User: The surface this nanobody covers is a helix and a neighbouring strand of ribose 1,5-bisphosphokinase from Gammaproteobacteria.

Target: MSKGYSFDVNGVVNAAPKADKPGQLYYVIGPSGAGKDSIISALREQFVEDLVVAHRYITRAADAGGENHVELSDDEFFIRYSRNMFAMSWQAHGMSYGIGQEVYQWMDAGLSVVVNGSRAYLDAARELFGERLVPVVVSVTP

Starting binder: QVQLVESGGGLVQAGGSLRLSCAASGSTFSPSIMGWYRQAPGKQRELVAAIAKSGLLIYADSVKGRFTLSRDNAKNTVYLQMNSLKPEDTAVYYCNVFKPPTYWGQGTQVTVSS

Predicted structure:
Amino acid sequence: MSKGYSFDVNGVVNAAPKADKPGQLYYVIGPSGAGKDSIISALREQFVEDLVVAHRYITRAADAGGENHVELSDDEFFIRYSRNMFAMSWQAHGMSYGIGQEVYQWMDAGLSVVVNGSRAYLDAARELFGERLVPVVVSVTP
Amino acid sequence: QVQLVESGGGLVQAGGSLRLSCAASGSTFSPSIMGWYRQAPGKQRELVAAIAKSGLLIYADSVKGRFTLSRDNAKNTVYLQMNSLKPEDTAVYYCNVFKPPTYWGQGTQVTVSS
């Protein structure tokens, strides 16, 4: 497994991951509310020319709150899923999540890509991306 | 957990028909997305037909008007009626159910001879 990184959003933040080579996928996981968005924003600011943050495509029930993401209807998600337009997809809490196929093109062009991922999907993501996937674990210390 | 069992494949002459079945079993069949995909030798797996939880259907352009996807929720089974078969329809056909994880059947061979 590729080398991973850990961050603690409530204490001393260890050094942000530096892209060791081009075309890596940084798969960010951590509990809800752990500050993943802040870590992702910090990574983007630090690696502007070499790093791209992938949007998540998320289905939403009416009136459901959500993070800053691309909202899709259930039917639009269905169409994109069925036409193989997602590189990664999973379900949680009655919602569907997708990461678009564009991440492959970005990685092949030498960009490093950050994905706000799911811990439950990590093993599947490792099978898809192999050594190009770098887990980034975000935690909260009381 | 979901187990998928495909059946109904075989050898058929061009112009003929086959009906594929995919029976899904396991703890839950509140399905979101179910469908059929196919893979010919040396090619990538491609969509044939899929049905959303809502009942919305999509078909690959190459099969529209010839194939019909239907679902029997009481039997947790999805069917693909394939009519007017062509040699280019020859492939292994896979059933798919989108759940964590995504489930694929083992595949059933369809061979259409000219």
């Amino acid at each position: 497994m590729s080398k991973g990184y850990s961050f603690d959003v409530n204490g001393v933040v260890n050094a942000a991951p530096k892209a060791d080579k081009p075309g890596q996928l940084y798969y960010v996981i951590g509990p809800s509310g752990a500050g993943k968005d802040s870590i992702i924003s910090a990574l983007r600011e630090q690696f502007v020319e070499d790093l791209v943050v992938a949007h998540r495509y998320i289905t939403r029930a009416a009136d459901a709150g959500g993070e800053n993401h691309v909202e899709l209807s259930d039917d639009e998600f269905f169409i994109r899923y069925s036409r193989n337009m997602f590189a990664m997809s999973w379900q949680a809490h009655g919602m569907s999540y997708g990461i678009g196929q564009e991440v492959y093109q970005w990685m092949d062009a030498g960009l490093s890509v950050v994905v706000n991922g799911s811990r439950a999907y990590l093993d599947a993501a490792r099978e898809l991306f192999g050594e190009r996937l770098v887990p980034v674990v975000v935690s909260v210390t009381p | 957990q979901v187990q998928l069992v495909e059946s109904g494949g075989g050898l058929v002459q061009a112009g003929g028909s086959l009906r594929l079945s995919c029976a899904a079993s396991g703890s839950t069949f509140s399905p979101s997305i179910m469908g059929w995909y196919r893979q010919a030798p040396g090619k990538q797996r491609e969509l044939v037909a899929a049905i959303a939880k809502s009942g919305l259907l999509i078909y690959a352009d190459s099969v529209k008007g010839r194939f019909t996807l239907s679902r029997d929720n009481a039997k947790n089974t999805v069917y693909l009626q394939m009519n007017s078969l062509k040699p280019e329809d020859t492939a292994v056909y896979y059933c798919n159910v989108f759940k964590p994880p995504t489930y694929w059947g083992q595949g059933t061979q369809v061979t259409v001879s000219s």

What holds them together?

Reply: The binder's CDR1 and CDR2 gather around Phe78 on the target helix, while its CDR3 reaches from target Tyr81 to Gln91 on the strand. Numbering is sequential along each chain, not an antibody scheme. All structures and binding effects here are computed, and only experiments could confirm them.

User: The first step is p.Ile33Pro, in CDR1, where the binder's isoleucine rests against target Phe78 and Tyr81. What happens?

Reply: It is predicted to bind far worse, with no reliable pose. Proline shortens the side chain and constrains the backbone, which this version of the binder may not accommodate. The start remains the current lead.

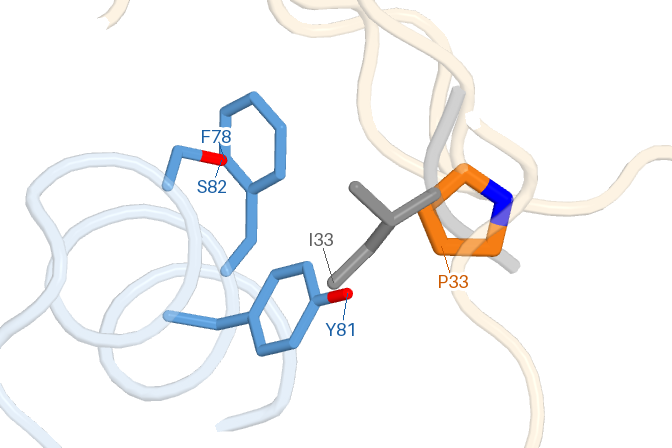
p.Ile33Pro overlaid on the earlier pose, with the old side chain gray, the new one orange, and target Phe78, Tyr81 and Ser82 blue. Dashes in these pictures mark polar contacts in a single prediction; the text follows the consensus of the predictions, so the two can differ.

User: And p.Ser54Gly? This CDR2 serine hydrogen-bonds to target Asp75.

Reply: The variant underperforms badly in silico and is dropped. Its placement is uncertain, but losing the hydroxyl and loosening the loop are plausible causes.

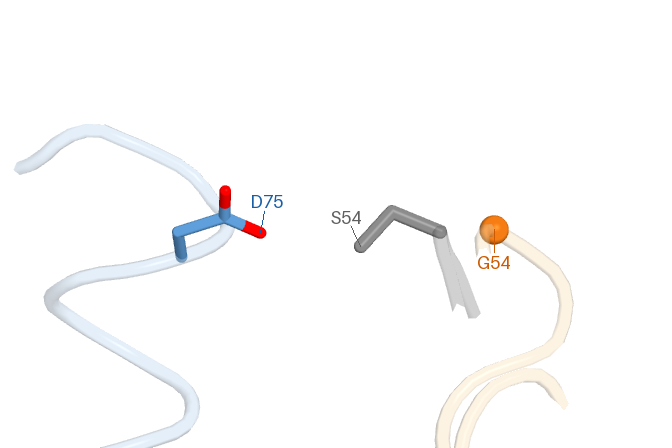
p.Ser54Gly overlaid on the earlier pose, beside target Asp75.

User: In CDR3, p.Pro100Glu replaces a proline lying against target Gln91.

Reply: Predicted binding is tighter, and this becomes the current lead. Glutamate lies against the same glutamine, so the contacts don't explain the gain. Freeing the backbone from proline's ring might help.

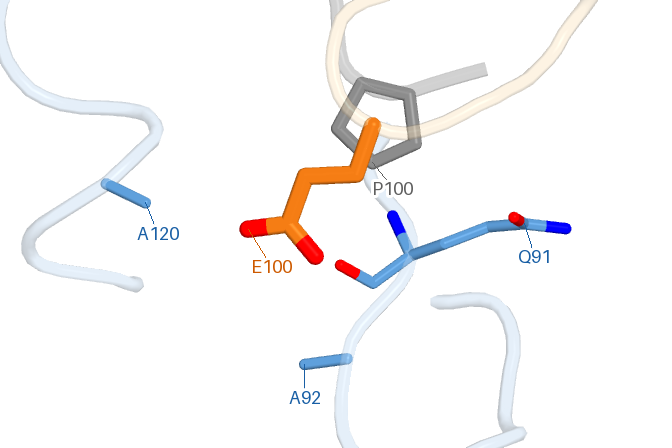
p.Pro100Glu with target Gln91, Ala92 and Ala120.

User: What about p.Lys99Gly, whose CDR3 lysine only grazes target Gln91?

Reply: Predicted binding is essentially unchanged, so lysine stays. Glycine grazes the same residue, suggesting that the long side chain adds little.

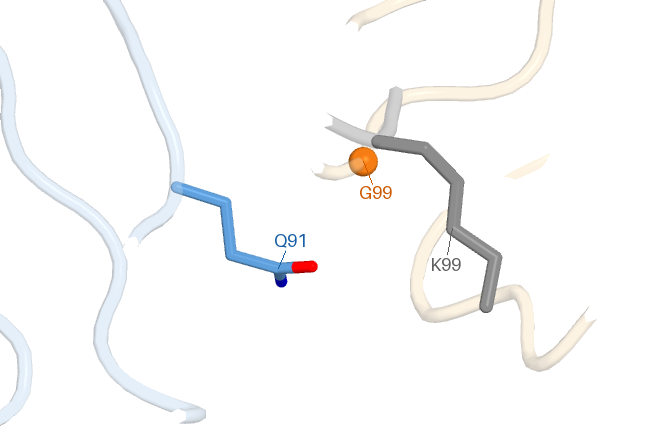
p.Lys99Gly near target Gln91.

User: Next is p.Pro101Ile, at a CDR3 position with no lasting target contact.

Reply: It outperforms the current lead in silico and replaces it. Isoleucine meets Tyr121 on another target helix. The binder also gains a backbone-to-backbone hydrogen bond from Glu100 to target Gln91, and a hydrogen bond from Thr102 to target Tyr81. A hydrophobic side chain against an aromatic ring, plus a better-seated loop, probably accounts for this.

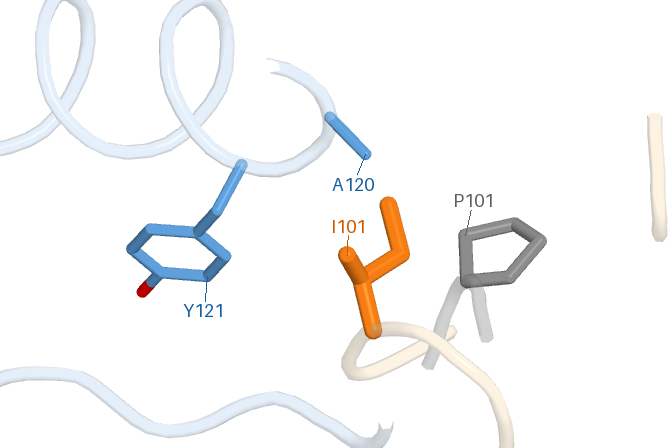
p.Pro101Ile with target Ala120 and Tyr121.

User: How does p.Lys99Gly fare in this background, with lysine still brushing target Gln91?

Reply: Again it is predicted to bind about equally, and is not kept. Glycine's contact is just as faint.

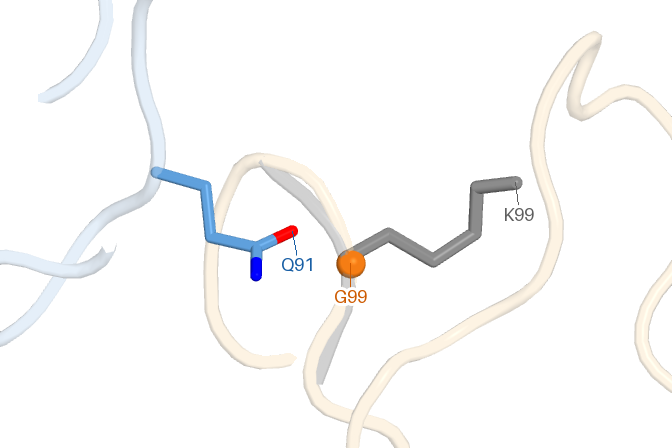
p.Lys99Gly beside target Gln91.

User: Take p.Phe29Tyr, where the CDR1 phenylalanine has no steady partner on the target.

Reply: The two are level in silico, so phenylalanine stays. Tyrosine finds no partner either, likely leaving its hydroxyl with nothing to contribute.

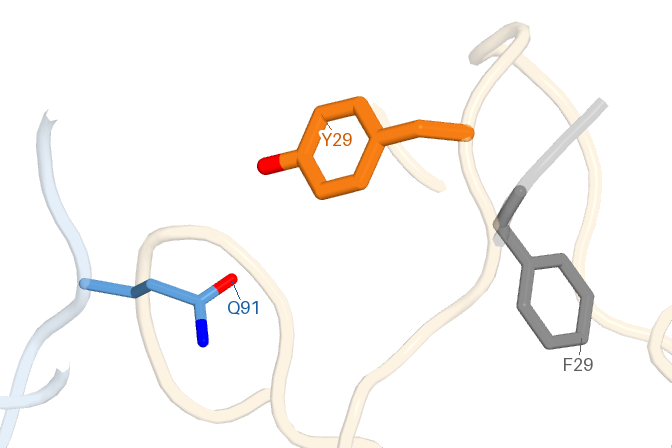
p.Phe29Tyr near target Gln91, with the old binder overlaid on the new pose.

User: Now p.Ile33Leu + p.Ser54Ile + p.Phe98Ile. The binder's Ile33 contacts target Phe78 and Tyr81, its Ser54 now only skims target Asp75, and its CDR3 Phe98 nestles among target Phe77, Tyr81, Ser89, Trp90 and Gln91.

Reply: This combination is predicted to bind far more weakly and is discarded. No dependable pose emerges. Reshaping two packing residues while placing a hydrophobic group near an aspartate may be too disruptive, but the blame cannot be divided.

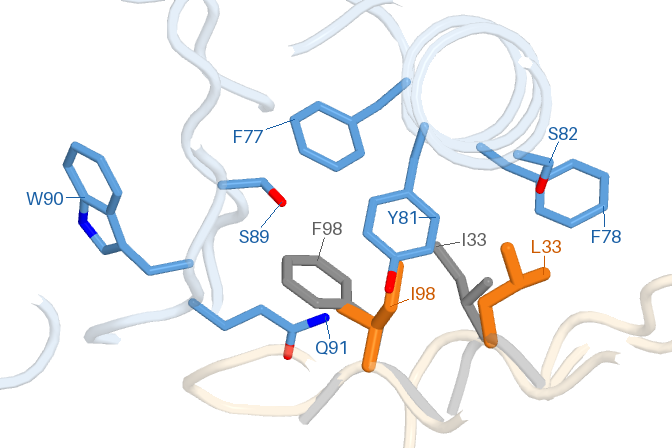
p.Ile33Leu and p.Phe98Ile overlaid on the earlier pose, with target Phe77, Phe78, Tyr81 and Trp90 among the residues drawn.

User: What does p.Glu100Asp do, given the glutamate's backbone bond to target Gln91?

Reply: It makes no appreciable predicted difference, and glutamate stays. The bond survives, as one might expect of a main-chain interaction. The binder's Ser32 also hydrogen-bonds to target Gln91 and its Ile58 reaches target Ile79, without evident benefit.

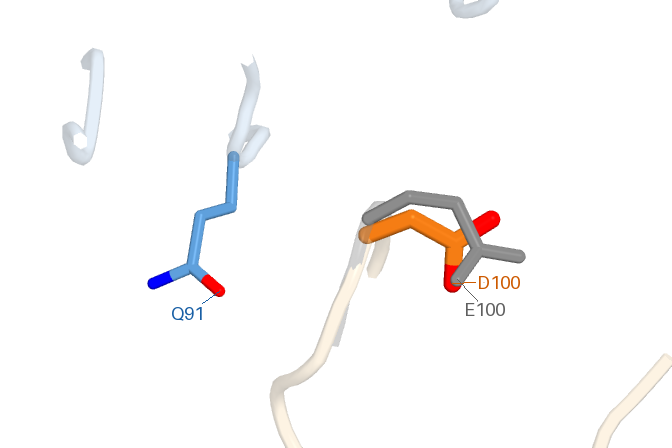
p.Glu100Asp with target Gln91.

User: Then p.Phe98Asn, replacing the ring that spans target Phe77, Tyr81 and Ser89 through Gln91.

Reply: It is predicted to bind about as well, and the current lead stands. Asparagine touches only target Tyr81 and Gln91, hydrogen-bonding to the latter. The binder's backbone bond to Gln91 shifts from Glu100 to Lys99, its Ile33 reaches target Phe77, and its Glu100 meets target Ala120. These additions may offset the lost aromatic packing.

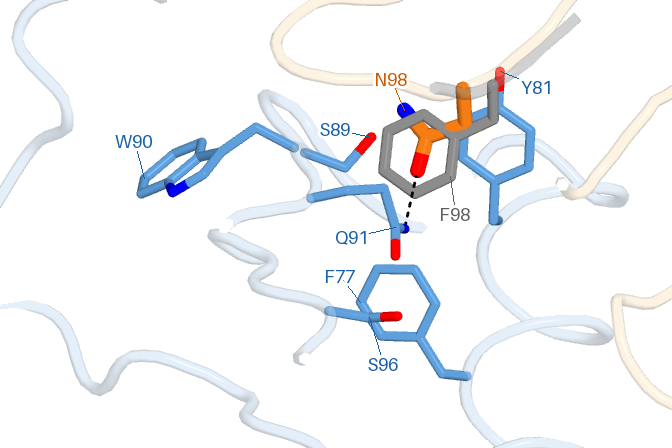
p.Phe98Asn with target Phe77, Tyr81, Trp90 and Gln91 among the residues drawn.

User: Consider p.Lys53Tyr + p.Tyr59Trp + p.Thr102Leu. In the binder's CDR2, Lys53 grazes target Gln91 and Tyr59 grazes target Arg83, while its Thr102 hydrogen-bonds to target Tyr81.

Reply: Together they underperform in silico and are set aside. Neither new aromatic gains a firm contact, and leucine cannot make threonine's bond. The binder also loses hydrogen bonds from Asn96 to target Tyr81 and from Tyr37 to the backbone of target Ser82, along with Leu47's packing on target Arg83. A looser hold on this helix seems to outweigh gains elsewhere, though no single mutation is isolated.

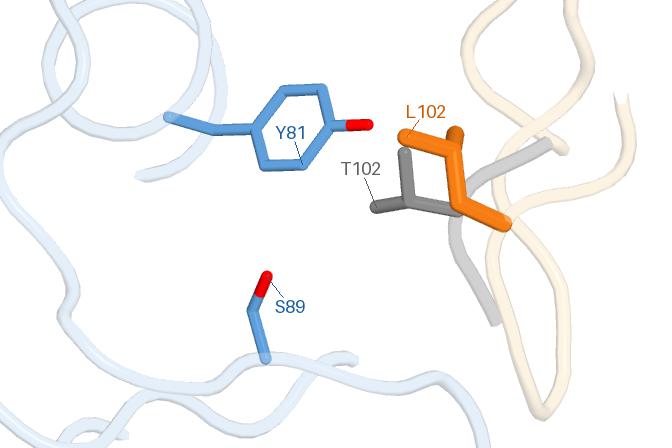
p.Thr102Leu with target Tyr81 and Ser89.

User: And p.Glu100Asn, again at the residue backbone-bonded to target Gln91?

Reply: Predicted binding holds steady, so glutamate remains. The backbone bond persists, and the same extra contacts appear as with aspartate. Negative charge therefore seems unnecessary here.

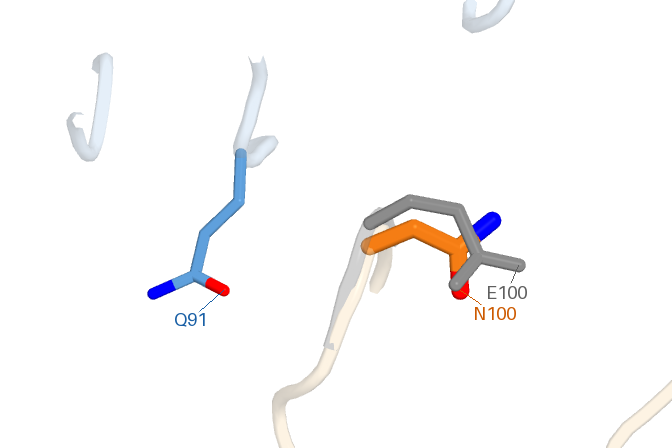
p.Glu100Asn with target Gln91.

User: Next comes p.Leu56Phe + p.Phe98Met + p.Ile101Leu. The binder's CDR2 Leu56 lies on target Asp75 and Phe78, its Phe98 spans helix and strand, and its Ile101 meets target Tyr121.

Reply: The set is predicted to bind worse and is not adopted. Phenylalanine loses target Asp75, methionine loses target Gln91, and leucine keeps target Tyr121. The binder's backbone bond to Gln91 moves to Lys99, and its Thr102 no longer bonds to target Tyr81. Several small losses probably add up.

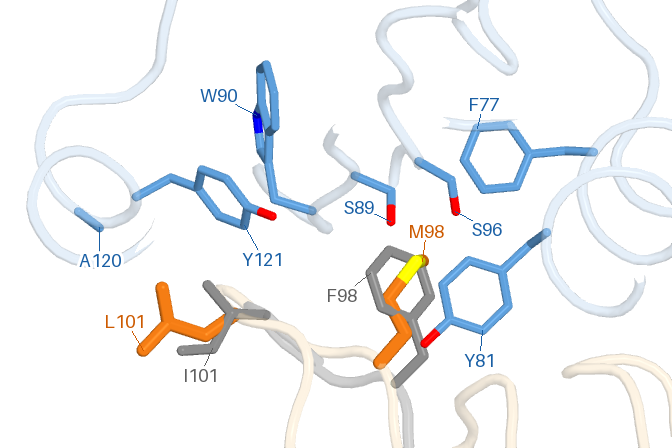
p.Phe98Met and p.Ile101Leu with target Phe77, Tyr81, Trp90 and Tyr121 among the residues drawn.

User: What of p.Ile51Met + p.Ile58Val + p.Asn96Arg? In the binder's CDR2, Ile51 skims target Phe78 and Ile58 presses on it. Its CDR3 Asn96 touches and hydrogen-bonds to target Tyr81.

Reply: This step ties in silico, leaving the current lead in place. Methionine and valine preserve their predecessors' contacts, while arginine adds hydrogen bonds to the backbone of target Tyr81 and to target Asn84. The cost of immobilizing and desolvating a long charged side chain may cancel their value.

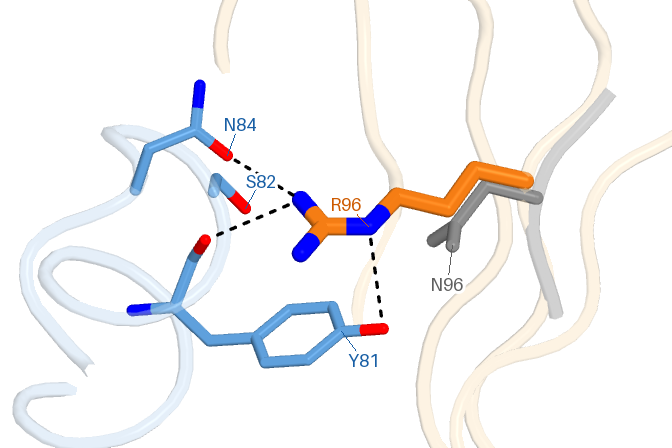
p.Asn96Arg with target Tyr81, Ser82 and Asn84.

User: Now p.Ile33Pro + p.Ala52Gly + p.Lys99Gly. The binder's Ile33 rests on target Phe78 and Tyr81, its CDR2 Ala52 on target Phe78, and its Lys99 brushes target Gln91.

Reply: The trio is predicted to bind more tightly and becomes the current lead. In the binder, Pro33 keeps only target Phe78, Gly52 hardly touches that ring, and Gly99 takes over the backbone bond to target Gln91 from Glu100. Its Leu56, Phe98 and Glu100 gain target Ile79, Ser96 and Ala120 respectively, while its Asn96 loses the bond to target Tyr81.

Smaller side chains may let the loops settle closer. Proline alone was very unfavorable in the starting design, so its effect apparently depends on its surroundings, and no one mutation can take the credit.

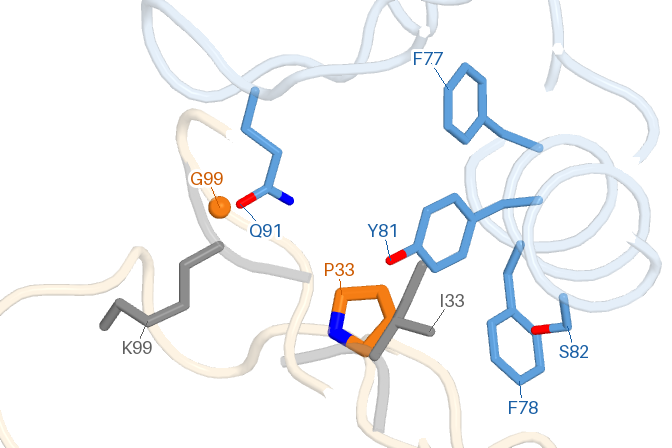
p.Ile33Pro and p.Lys99Gly with target Phe77, Phe78, Tyr81, Ser82 and Gln91.

User: What about p.Phe29Tyr, now that the binder's phenylalanine lies against target Gln91 and Ala92?

Reply: Predicted binding is much the same, so it is not kept. Tyrosine contacts target Gln91 and Gly94 and hydrogen-bonds to the backbone of target His93, perhaps merely trading one contact for another.

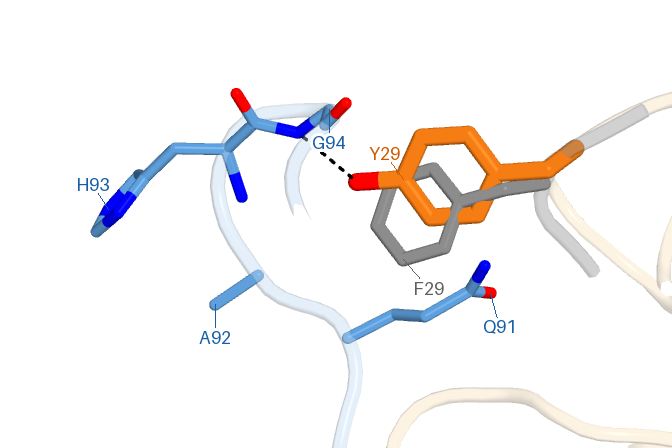
p.Phe29Tyr with target Gln91, Ala92, His93 and Gly94.

User: Which design is best overall?

Reply: The one carrying p.Ile33Pro + p.Ala52Gly + p.Lys99Gly + p.Pro100Glu + p.Pro101Ile. It has a confidently modelled interface and is predicted to bind far better than the start.

Final binder: QVQLVESGGGLVQAGGSLRLSCAASGSTFSPSPMGWYRQAPGKQRELVAAIGKSGLLIYADSVKGRFTLSRDNAKNTVYLQMNSLKPEDTAVYYCNVFGEITYWGQGTQVTVSS

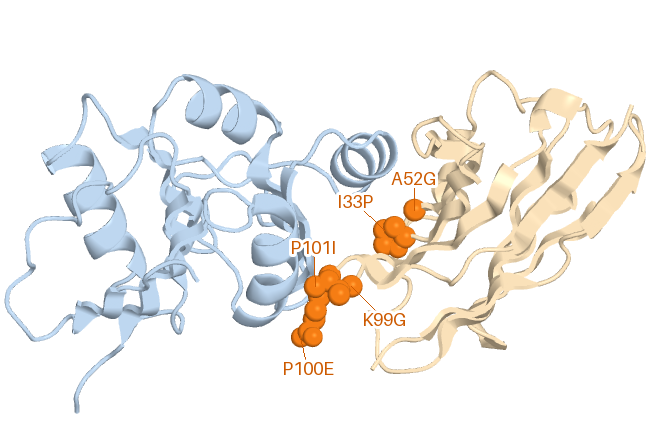
The final complex, with the target pale blue, the binder pale orange and side chains that differ from the start as orange spheres.

User: So what does this target want from a binder?

Reply: The predictions favor a compact nonpolar cradle for target Phe78, built from binder Pro33, Ala50, Leu56 and Ile58, with Ser54's hydroxyl facing target Asp75. Binder Phe98 bridges helix and strand, though asparagine does about as well in an earlier background.

Further along CDR3, they favor a backbone hydrogen bond to target Gln91, a non-proline residue at binder position 100 with no need for charge, hydrophobic Ile101 against target Tyr121, and Thr102's hydroxyl toward target Tyr81.

They argue against glycine at binder position 54, proline at 33 without the accompanying changes, and combinations that sacrifice Thr102's bond. Extra hydrogen bonds alone do not ensure better predicted binding.